# Reading nanobody swaps against an AraC-type domain

The surface this nanobody covers combines strands, a short helical stretch and neighboring loops, with charged and hydrophobic side chains mixed together. It belongs to an AraC-type arabinose-binding/dimerisation domain-containing protein from unclassified Betaproteobacteria.

Target sequence: MDNDLKIVRREQSARSRQHRGVLTQVIFECDALEVLRTEMDAGSAFDSLEFGDFSAVHFVIGGTPVFRTQHQSADLMPGDSIIFNDERPYTILNGAPSRSVILSILFKTFVTETRA

Starting nanobody (VHH): QVQLVESGGGLVQAGGSLRLSCAASGRTSSIAYMGWFRQAPGKEREFVAAISWRRGRTYYADSVKGRFTISRDNAKNTVYLQMNSLKPEDTAVYYCAAKRGAYFEVTTAEAYDYWGQGTQVTVSS

Predicted starting complex, target first:
């Protein structure tokens, strides 16, 4: 039985993409989920379509990004999280002059809430 | 460790139809998307269509919208490409591809991890 500590350094992500001021790194992946670290330059945005047809949870690590849907807008701060299990599209926008950093979990399998 | 096997290619007259199939085997639980790309002689490989594995969202290149339909059978780990109203410019080798990552670039060939050997589709005028 092998239980090894695994340290994944920031520069050792499985893959990364730079697109329109957004650097996204896949820092962990398995069959069930992916964990992403996203660094956003001022004025940049990404939307839910970049996650395809998969639910996501987002955690604000740094900066003050804005969560936006057709009908809602919410200013976020470090420590805030977004749990959005809705198929409607949304955008996360960094309208602040400093960089924003978000950790995201994408669920690749269907997740059903189960109660005792 | 995913293997993809295409079938259904062939010769067809313009205006005709073909249905391509791609069967996936091996560690298929890791697949987030399956799709089709094509490559004509002297051209770069181009995106045709893709489908998300869990919820079935579809994506199409503009050049095939309304004529091609991608579908899936998750029980058989198989995707299909129904190609209608075929044109000579659809002539190409069609490649099935599978993408592990859920994140981004569904239409970009570099994002796909597994590839089939391809099947020739020839549309005569």
């Amino acid at each position: 039985m092998d239980n090894d500590l695994k340290i994944v350094r920031r520069e050792q992500s499985a893959r990364s993409r730079q697109h329109r001021g957004v650097l996204t790194q896949v820092i962990f992946e398995c069959d069930a989920l992916e964990v992403l670290r996203t660094e956003m330059d001022a004025g940049s945005a990404f939307d839910s379509l970049e996650f395809g047809d998969f639910s996501a949870v987002h955690f604000v690590i740094g900066g003050t990004p804005v969560f936006r849907t057709q009908h809602q807008s919410a200013d976020l701060m470090p420590g805030d999280s977004i749990i959005f299990n809705d198929e409607r599209p949304y955008t996360i926008l960094n309208g602040a002059p400093s960089r924003s950093v978000i950790l995201s979990i994408l669920f690749k399998t269907f997740v059903t809430e189960t109660r005792a | 460790q995913v293997q993809l096997v295409e079938s259904g290619g062939g010769l067809v007259q313009a205006g005709g139809s073909l249905r391509l199939s791609c069967a996936a085997s091996g560690r298929t639980s890791s697949i987030a998307y399956m799709g089709w790309f094509r490559q004509a002689p002297g051209k770069e490989r181009e995106f045709v269509a893709a489908i998300s594995w869990r919820r079935g969202r579809t994506y199409y290149a503009d050049s095939v919208k309304g004529r091609f339909t991608i579908s899936r059978d998750n029980a058989k780990n198989t995707v299909y490409l129904q190609m209608n109203s075929l044109k000579p410019e659809d002539t190409a080798v069609y490649y099935c591809a599978a993408k592990r990552g859920a994140y981004f670039e569904v239409t970009t060939a570099e994002a796909y991890d597994y590839w089939g050997q391809g099947t020739q589709v020839t549309v005569s005028s």

Every structure and binding effect here is computed, not measured. Each candidate makes one swap in the template, meaning the best design so far. Numbering is sequential along each chain rather than by an antibody scheme.

## 1. R55N

Binder R55 sits in CDR2, with no assignable contacts because the starting design has no reliable placement on the target. Asparagine comes out behind in the prediction. This candidate is not placed reliably either, so the structure offers no explanation.

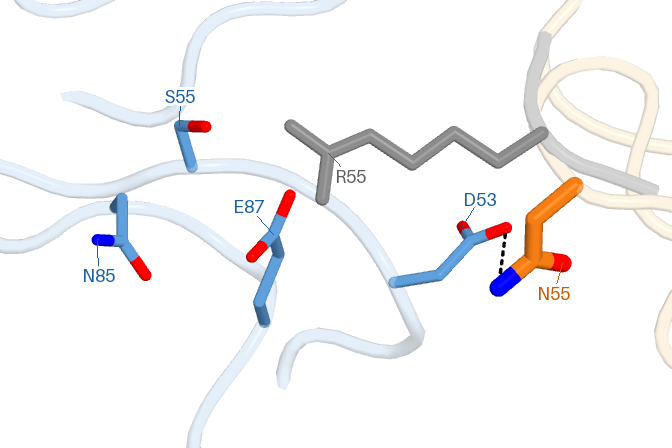
R55N with target D53, S55, N85 and E87; close-ups show the old side chain in gray, the new one in orange and target residues in blue. Throughout, dashed lines are the polar contacts of just the one model drawn; the discussion ignores those that don't recur across predictions.

## 2. S30K

Lysine replaces the small CDR1 serine, whose partners are likewise unknown. The modelled interaction gets weaker. Docking remains uncertain, so the effects of added length and added charge cannot be separated.

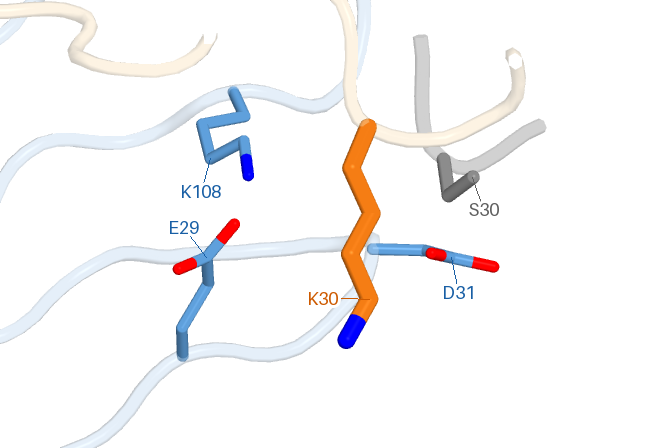
S30K with target E29, D31 and K108.

## 3. R55F

Binder R55, still without defined partners, becomes an aromatic residue. The swap is computed to be unfavorable. No clear binding mode emerges, but losses with both asparagine and phenylalanine suggest that arginine's charge or reach matters.

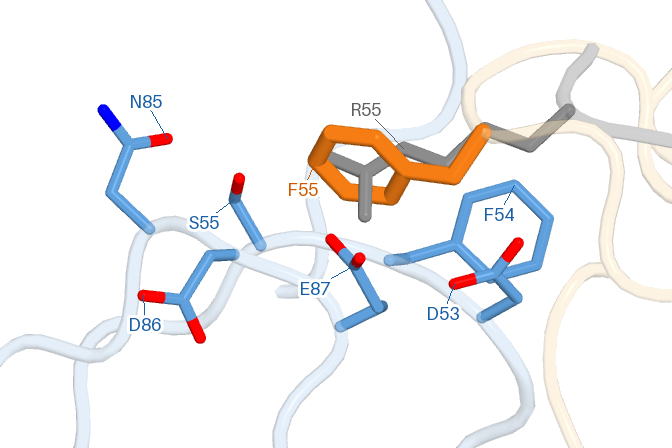
R55F with target D53, F54, S55, N85, D86 and E87.

## 4. F104R

In CDR3, a ring with no established contacts gives way to a flexible cation. This is predicted to destabilize the complex. The position may prefer an aromatic residue, though there is no trustworthy geometry to check that against.

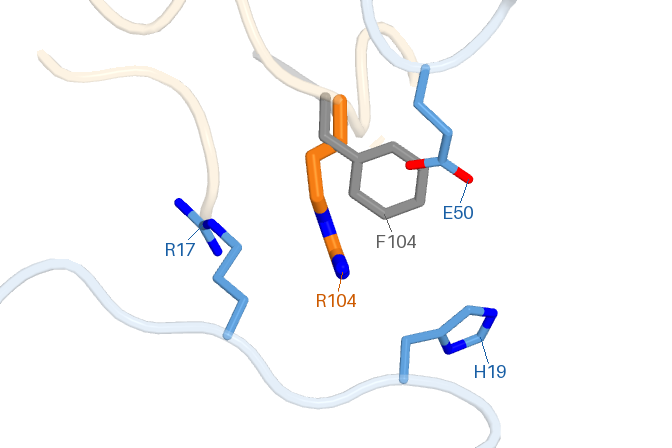
F104R with target R17, H19 and E50.

## 5. Y103N

The neighboring CDR3 tyrosine, also without known partners, shrinks to asparagine. The candidate falls behind in the prediction. Its placement is unresolved, leaving lost aromatic surface as only a plausible cause.

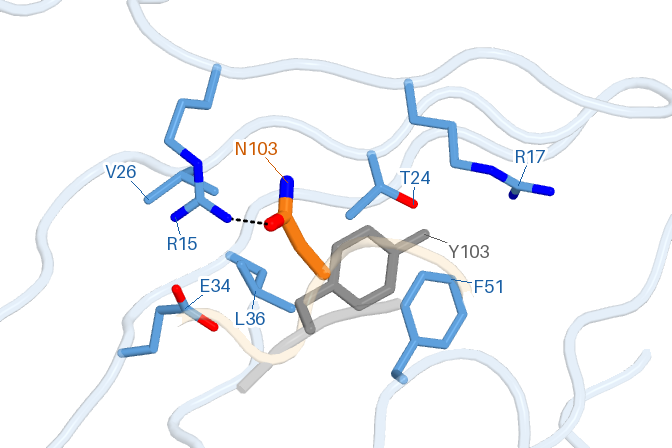
Y103N with target R15, R17, T24, V26, E34, L36 and F51.

## 6. S30G

This swap removes the side chain of CDR1 S30, which has no assigned contacts. The modelled interaction gets stronger, and S30G enters the template.

The nanobody now takes a defined position, with the G30 backbone hydrogen-bonding to target K108. Glycine needs little room and allows unusual backbone angles, so it may let the loop approach in a way that serine and lysine do not.

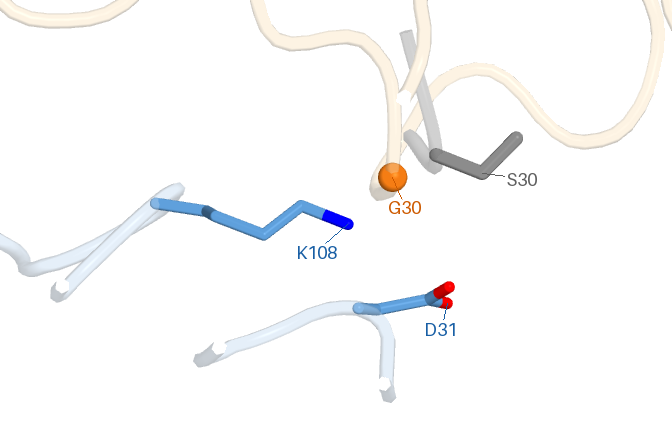
S30G with target D31 and K108.

## 7. S29T

In the new template, CDR1 S29 hydrogen-bonds to target D31. Threonine, which keeps the hydroxyl and adds a methyl, is computed to be unfavorable. The docking becomes uncertain again, perhaps because the branch crowds the loop or misdirects the hydroxyl.

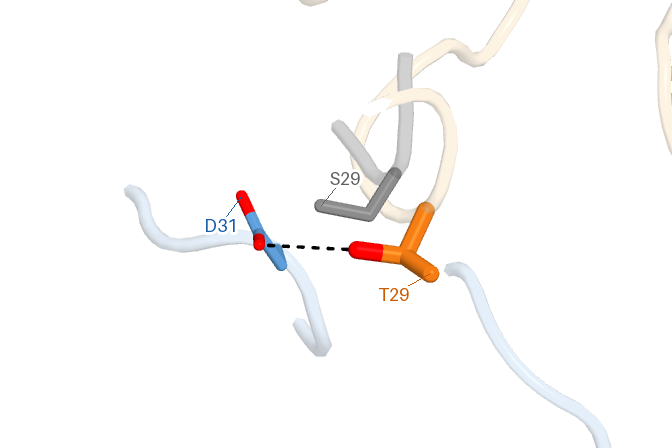
S29T with target D31.

## 8. F104Y

CDR3 F104 rests against target R17, and the swap adds a hydroxyl to its ring. The prediction is essentially unchanged, so the template keeps phenylalanine.

Tyrosine also lies against R17. Elsewhere, binder R55 gains a salt bridge to target E87, while binder R27 loses its bridge to target D31 and binder R57 its backbone hydrogen bond to target D53. These changes may cancel out.

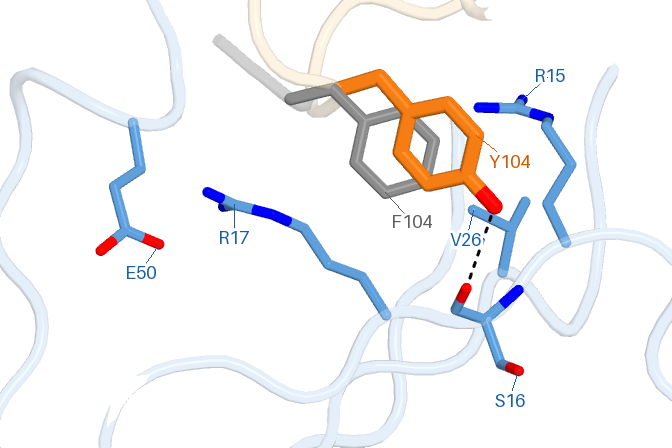
F104Y with target R15, S16, R17, V26 and E50.

## 9. R57K

CDR2 R57 lies against target D53 and hydrogen-bonds to it through the binder backbone. Lysine is predicted to destabilize the complex, and no dependable placement remains. Since the charge is conserved, arginine's broad, flat guanidinium group may be what counts.

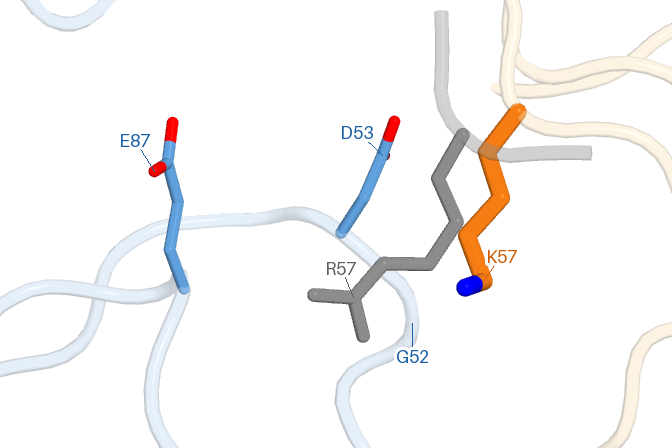
R57K with target G52, D53 and E87.

## 10. A32R

Arginine replaces CDR1 A32, which nestles against target F54. The candidate comes out far behind in the prediction and loses its defined binding mode. A long, charged side chain probably cannot fit where a methyl group meets the ring.

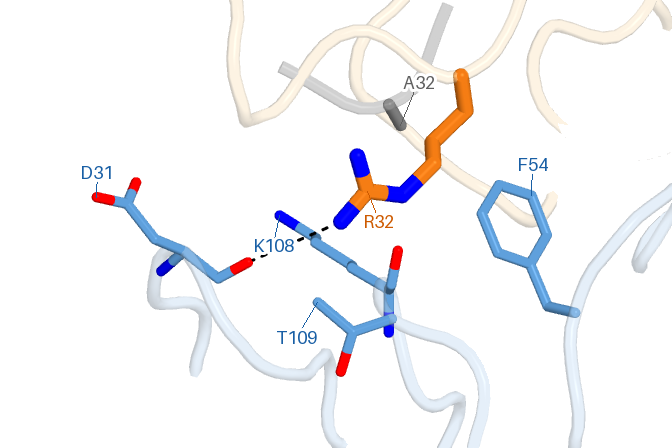
A32R with target D31, F54, K108 and T109.

## 11. R54S

Binder R54, in CDR2, contacts target F54 and F110 and hydrogen-bonds to target S55. With serine, the modelled interaction gets much stronger, and R54S joins the template.

The serine still touches target F54 and now hydrogen-bonds to the backbone of target D53. The backbones of binder R55 and G56 also gain hydrogen bonds to D53, and R55 reaches target F110. The smaller residue likely lets the whole loop settle around D53. A side chain can make respectable contacts while denying its neighbors better ones.

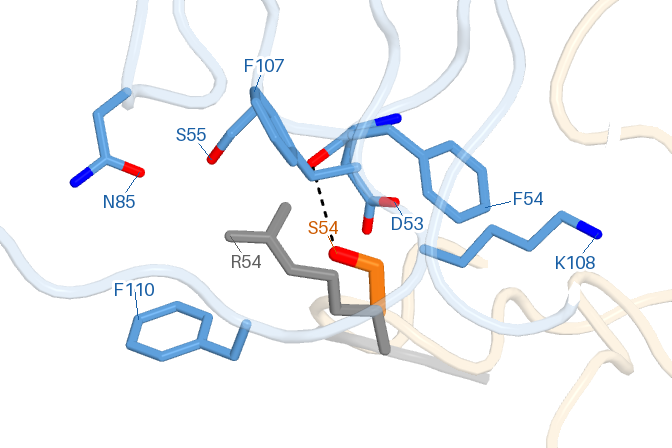
R54S with target D53, F54, S55, N85, F107, K108 and F110.

## 12. W53D

CDR2 W53 has no persistent target contact. Swapping in aspartate leaves the candidate level in the prediction, and it is not carried forward.

The aspartate forms a salt bridge with target K108, which also gains hydrogen bonds from the binder backbone at S29 and I31. Binder S54 bonds to the backbone of target T109. However, binder G30 loses its bond to K108, and binder R55 and R100 lose packing against target F110 and E29, respectively. Contacts seem to be traded without net benefit.

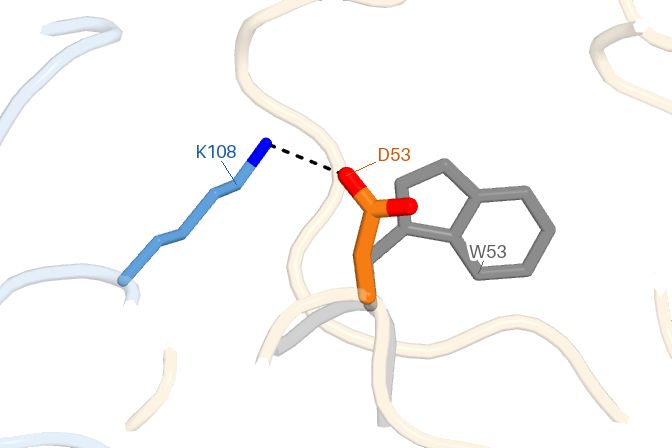
W53D with target K108.

## 13. R55N

Binder R55 now hydrogen-bonds to target D53, S55 and N85 and lies against D53, D86, E87 and F110. On this template, asparagine is computed to be strongly unfavorable. The nanobody no longer docks convincingly, probably because a short, neutral amide cannot span this acidic patch.

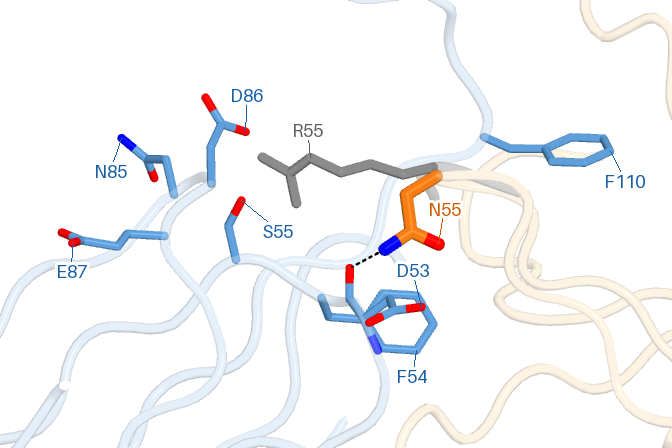
R55N with target D53, F54, S55, N85, D86, E87 and F110.

## 14. A111Q

CDR3 A111 makes no lasting contact with the target. Glutamine is computed to be about neutral, and the template stays as it is.

The new side chain finds no steady partner either, which probably explains the result. Elsewhere, binder Y103 gains hydrogen bonds to target R17 and T24, while binder R55 and A102 slip off target F110 and L106, respectively.

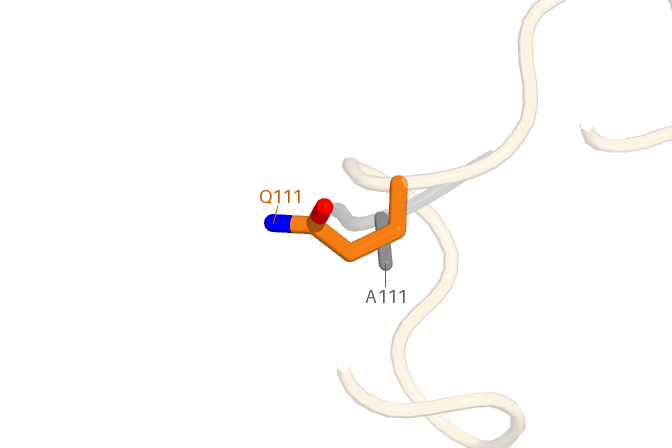
A111Q, with no target residue near enough to draw.

## 15. Y33T

CDR1 Y33 presses against target F54. With threonine in its place, the modelled interaction gets much weaker. The shorter side chain only grazes F54, suggesting that tyrosine's reach and broad ring are needed to cover it.

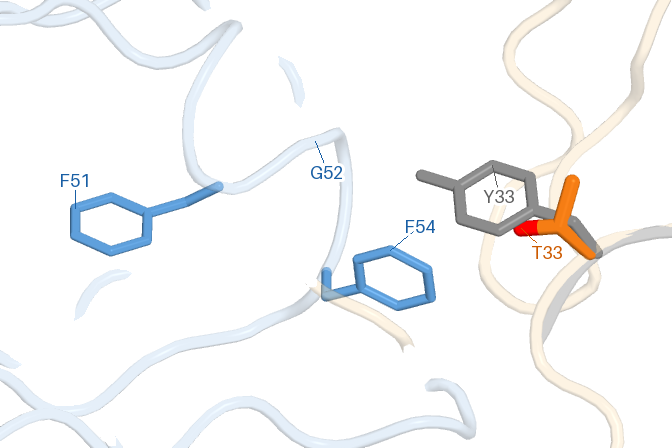
Y33T with target F51, G52 and F54.

## 16. Y103F

CDR3 Y103 touches target T24, and its backbone hydrogen-bonds to target E34. Removing the hydroxyl makes little difference to the prediction, so tyrosine stays.

Phenylalanine sits among target R17, T24, L36, E50 and F51. Together with the earlier asparagine result, this suggests that the ring matters more than the hydroxyl.

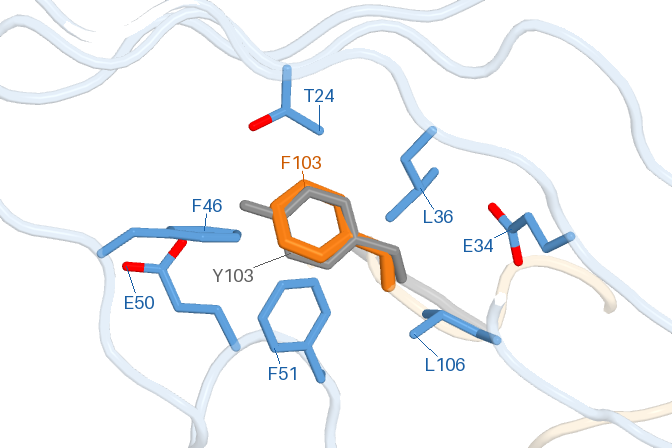
Y103F with target T24, E34, L36, F46, E50, F51 and L106.

## 17. F104Y

In the current template, binder F104 only brushes target R17 and E50. Tyrosine is predicted to stabilize the complex, and the swap is kept.

Y104 settles against R17 and makes a backbone-to-backbone hydrogen bond with E50. That bond does not use the hydroxyl, so the benefit may come from how the loop sits. The same swap is neutral before R54S, which suggests that its value depends on the arrangement of CDR2.

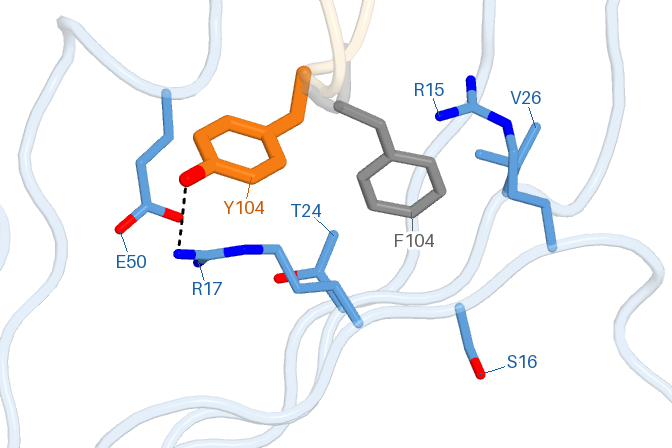
F104Y with target R15, S16, R17, T24, V26 and E50.

## 18. G30Y

Tyrosine replaces CDR1 G30, whose backbone hydrogen-bonds to target K108. The candidate lands far behind in the prediction and is dropped.

The ring contacts target C30 and D31, but the bond to K108 is gone. Binder R100 moves away from K108 and loses its salt bridge to D31, while binder R55 loses contact with target D86. Bulk here probably displaces the surrounding loops, consistent with glycine outranking serine and serine outranking lysine.

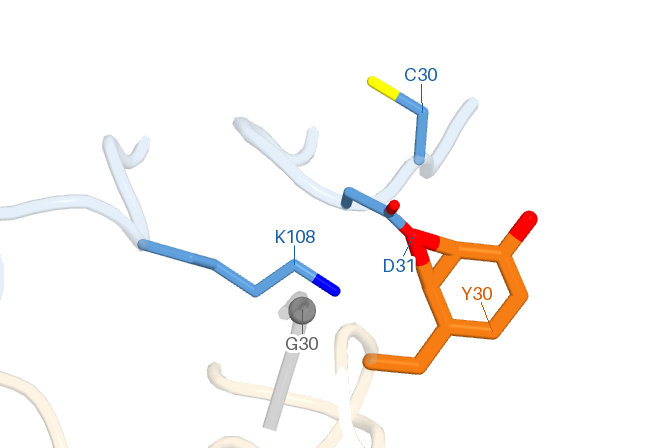
G30Y with target C30, D31 and K108.

## What this target wants from a binder

The best design carries S30G, R54S and F104Y. It comes out far ahead of the start in the prediction, with moderate confidence in its modelled interface.

Final sequence: QVQLVESGGGLVQAGGSLRLSCAASGRTSGIAYMGWFRQAPGKEREFVAAISWSRGRTYYADSVKGRFTISRDNAKNTVYLQMNSLKPEDTAVYYCAAKRGAYYEVTTAEAYDYWGQGTQVTVSS

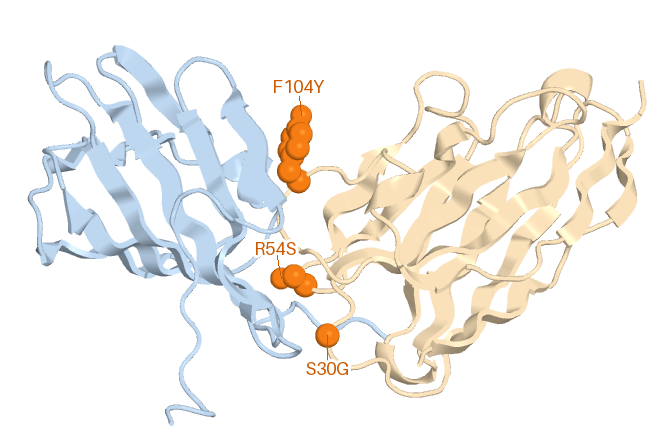
The final complex, with the target in pale blue, the binder in pale orange and side chains that differ from the start as orange spheres.

In CDR1, the predictions favor glycine at 30 beside target K108, and serine at 29, which joins binder R27 in engaging target D31. A small A32 and an aromatic Y33 cover target F54.

In CDR2, they favor a small polar residue at 54, which appears to let the backbone close around target D53. Arginine is preferred at 57, against D53, and at 55, where it also reaches target N85, D86 and E87.

In CDR3, they favor aromatic rings: tyrosine or phenylalanine at 103, and tyrosine at 104 once R54S is present. Binder R100 forms salt bridges with target E29 and D31, and binder A102 contacts target E34, F54 and K108, though no swap tests either position.

The predictions argue against adding bulk at binder positions 29, 30 and 32, removing the rings at 33, 103 and 104, or replacing R55 or R57. Swaps at 53 and 111, where the original residues lack steady contacts, bring no computed gain.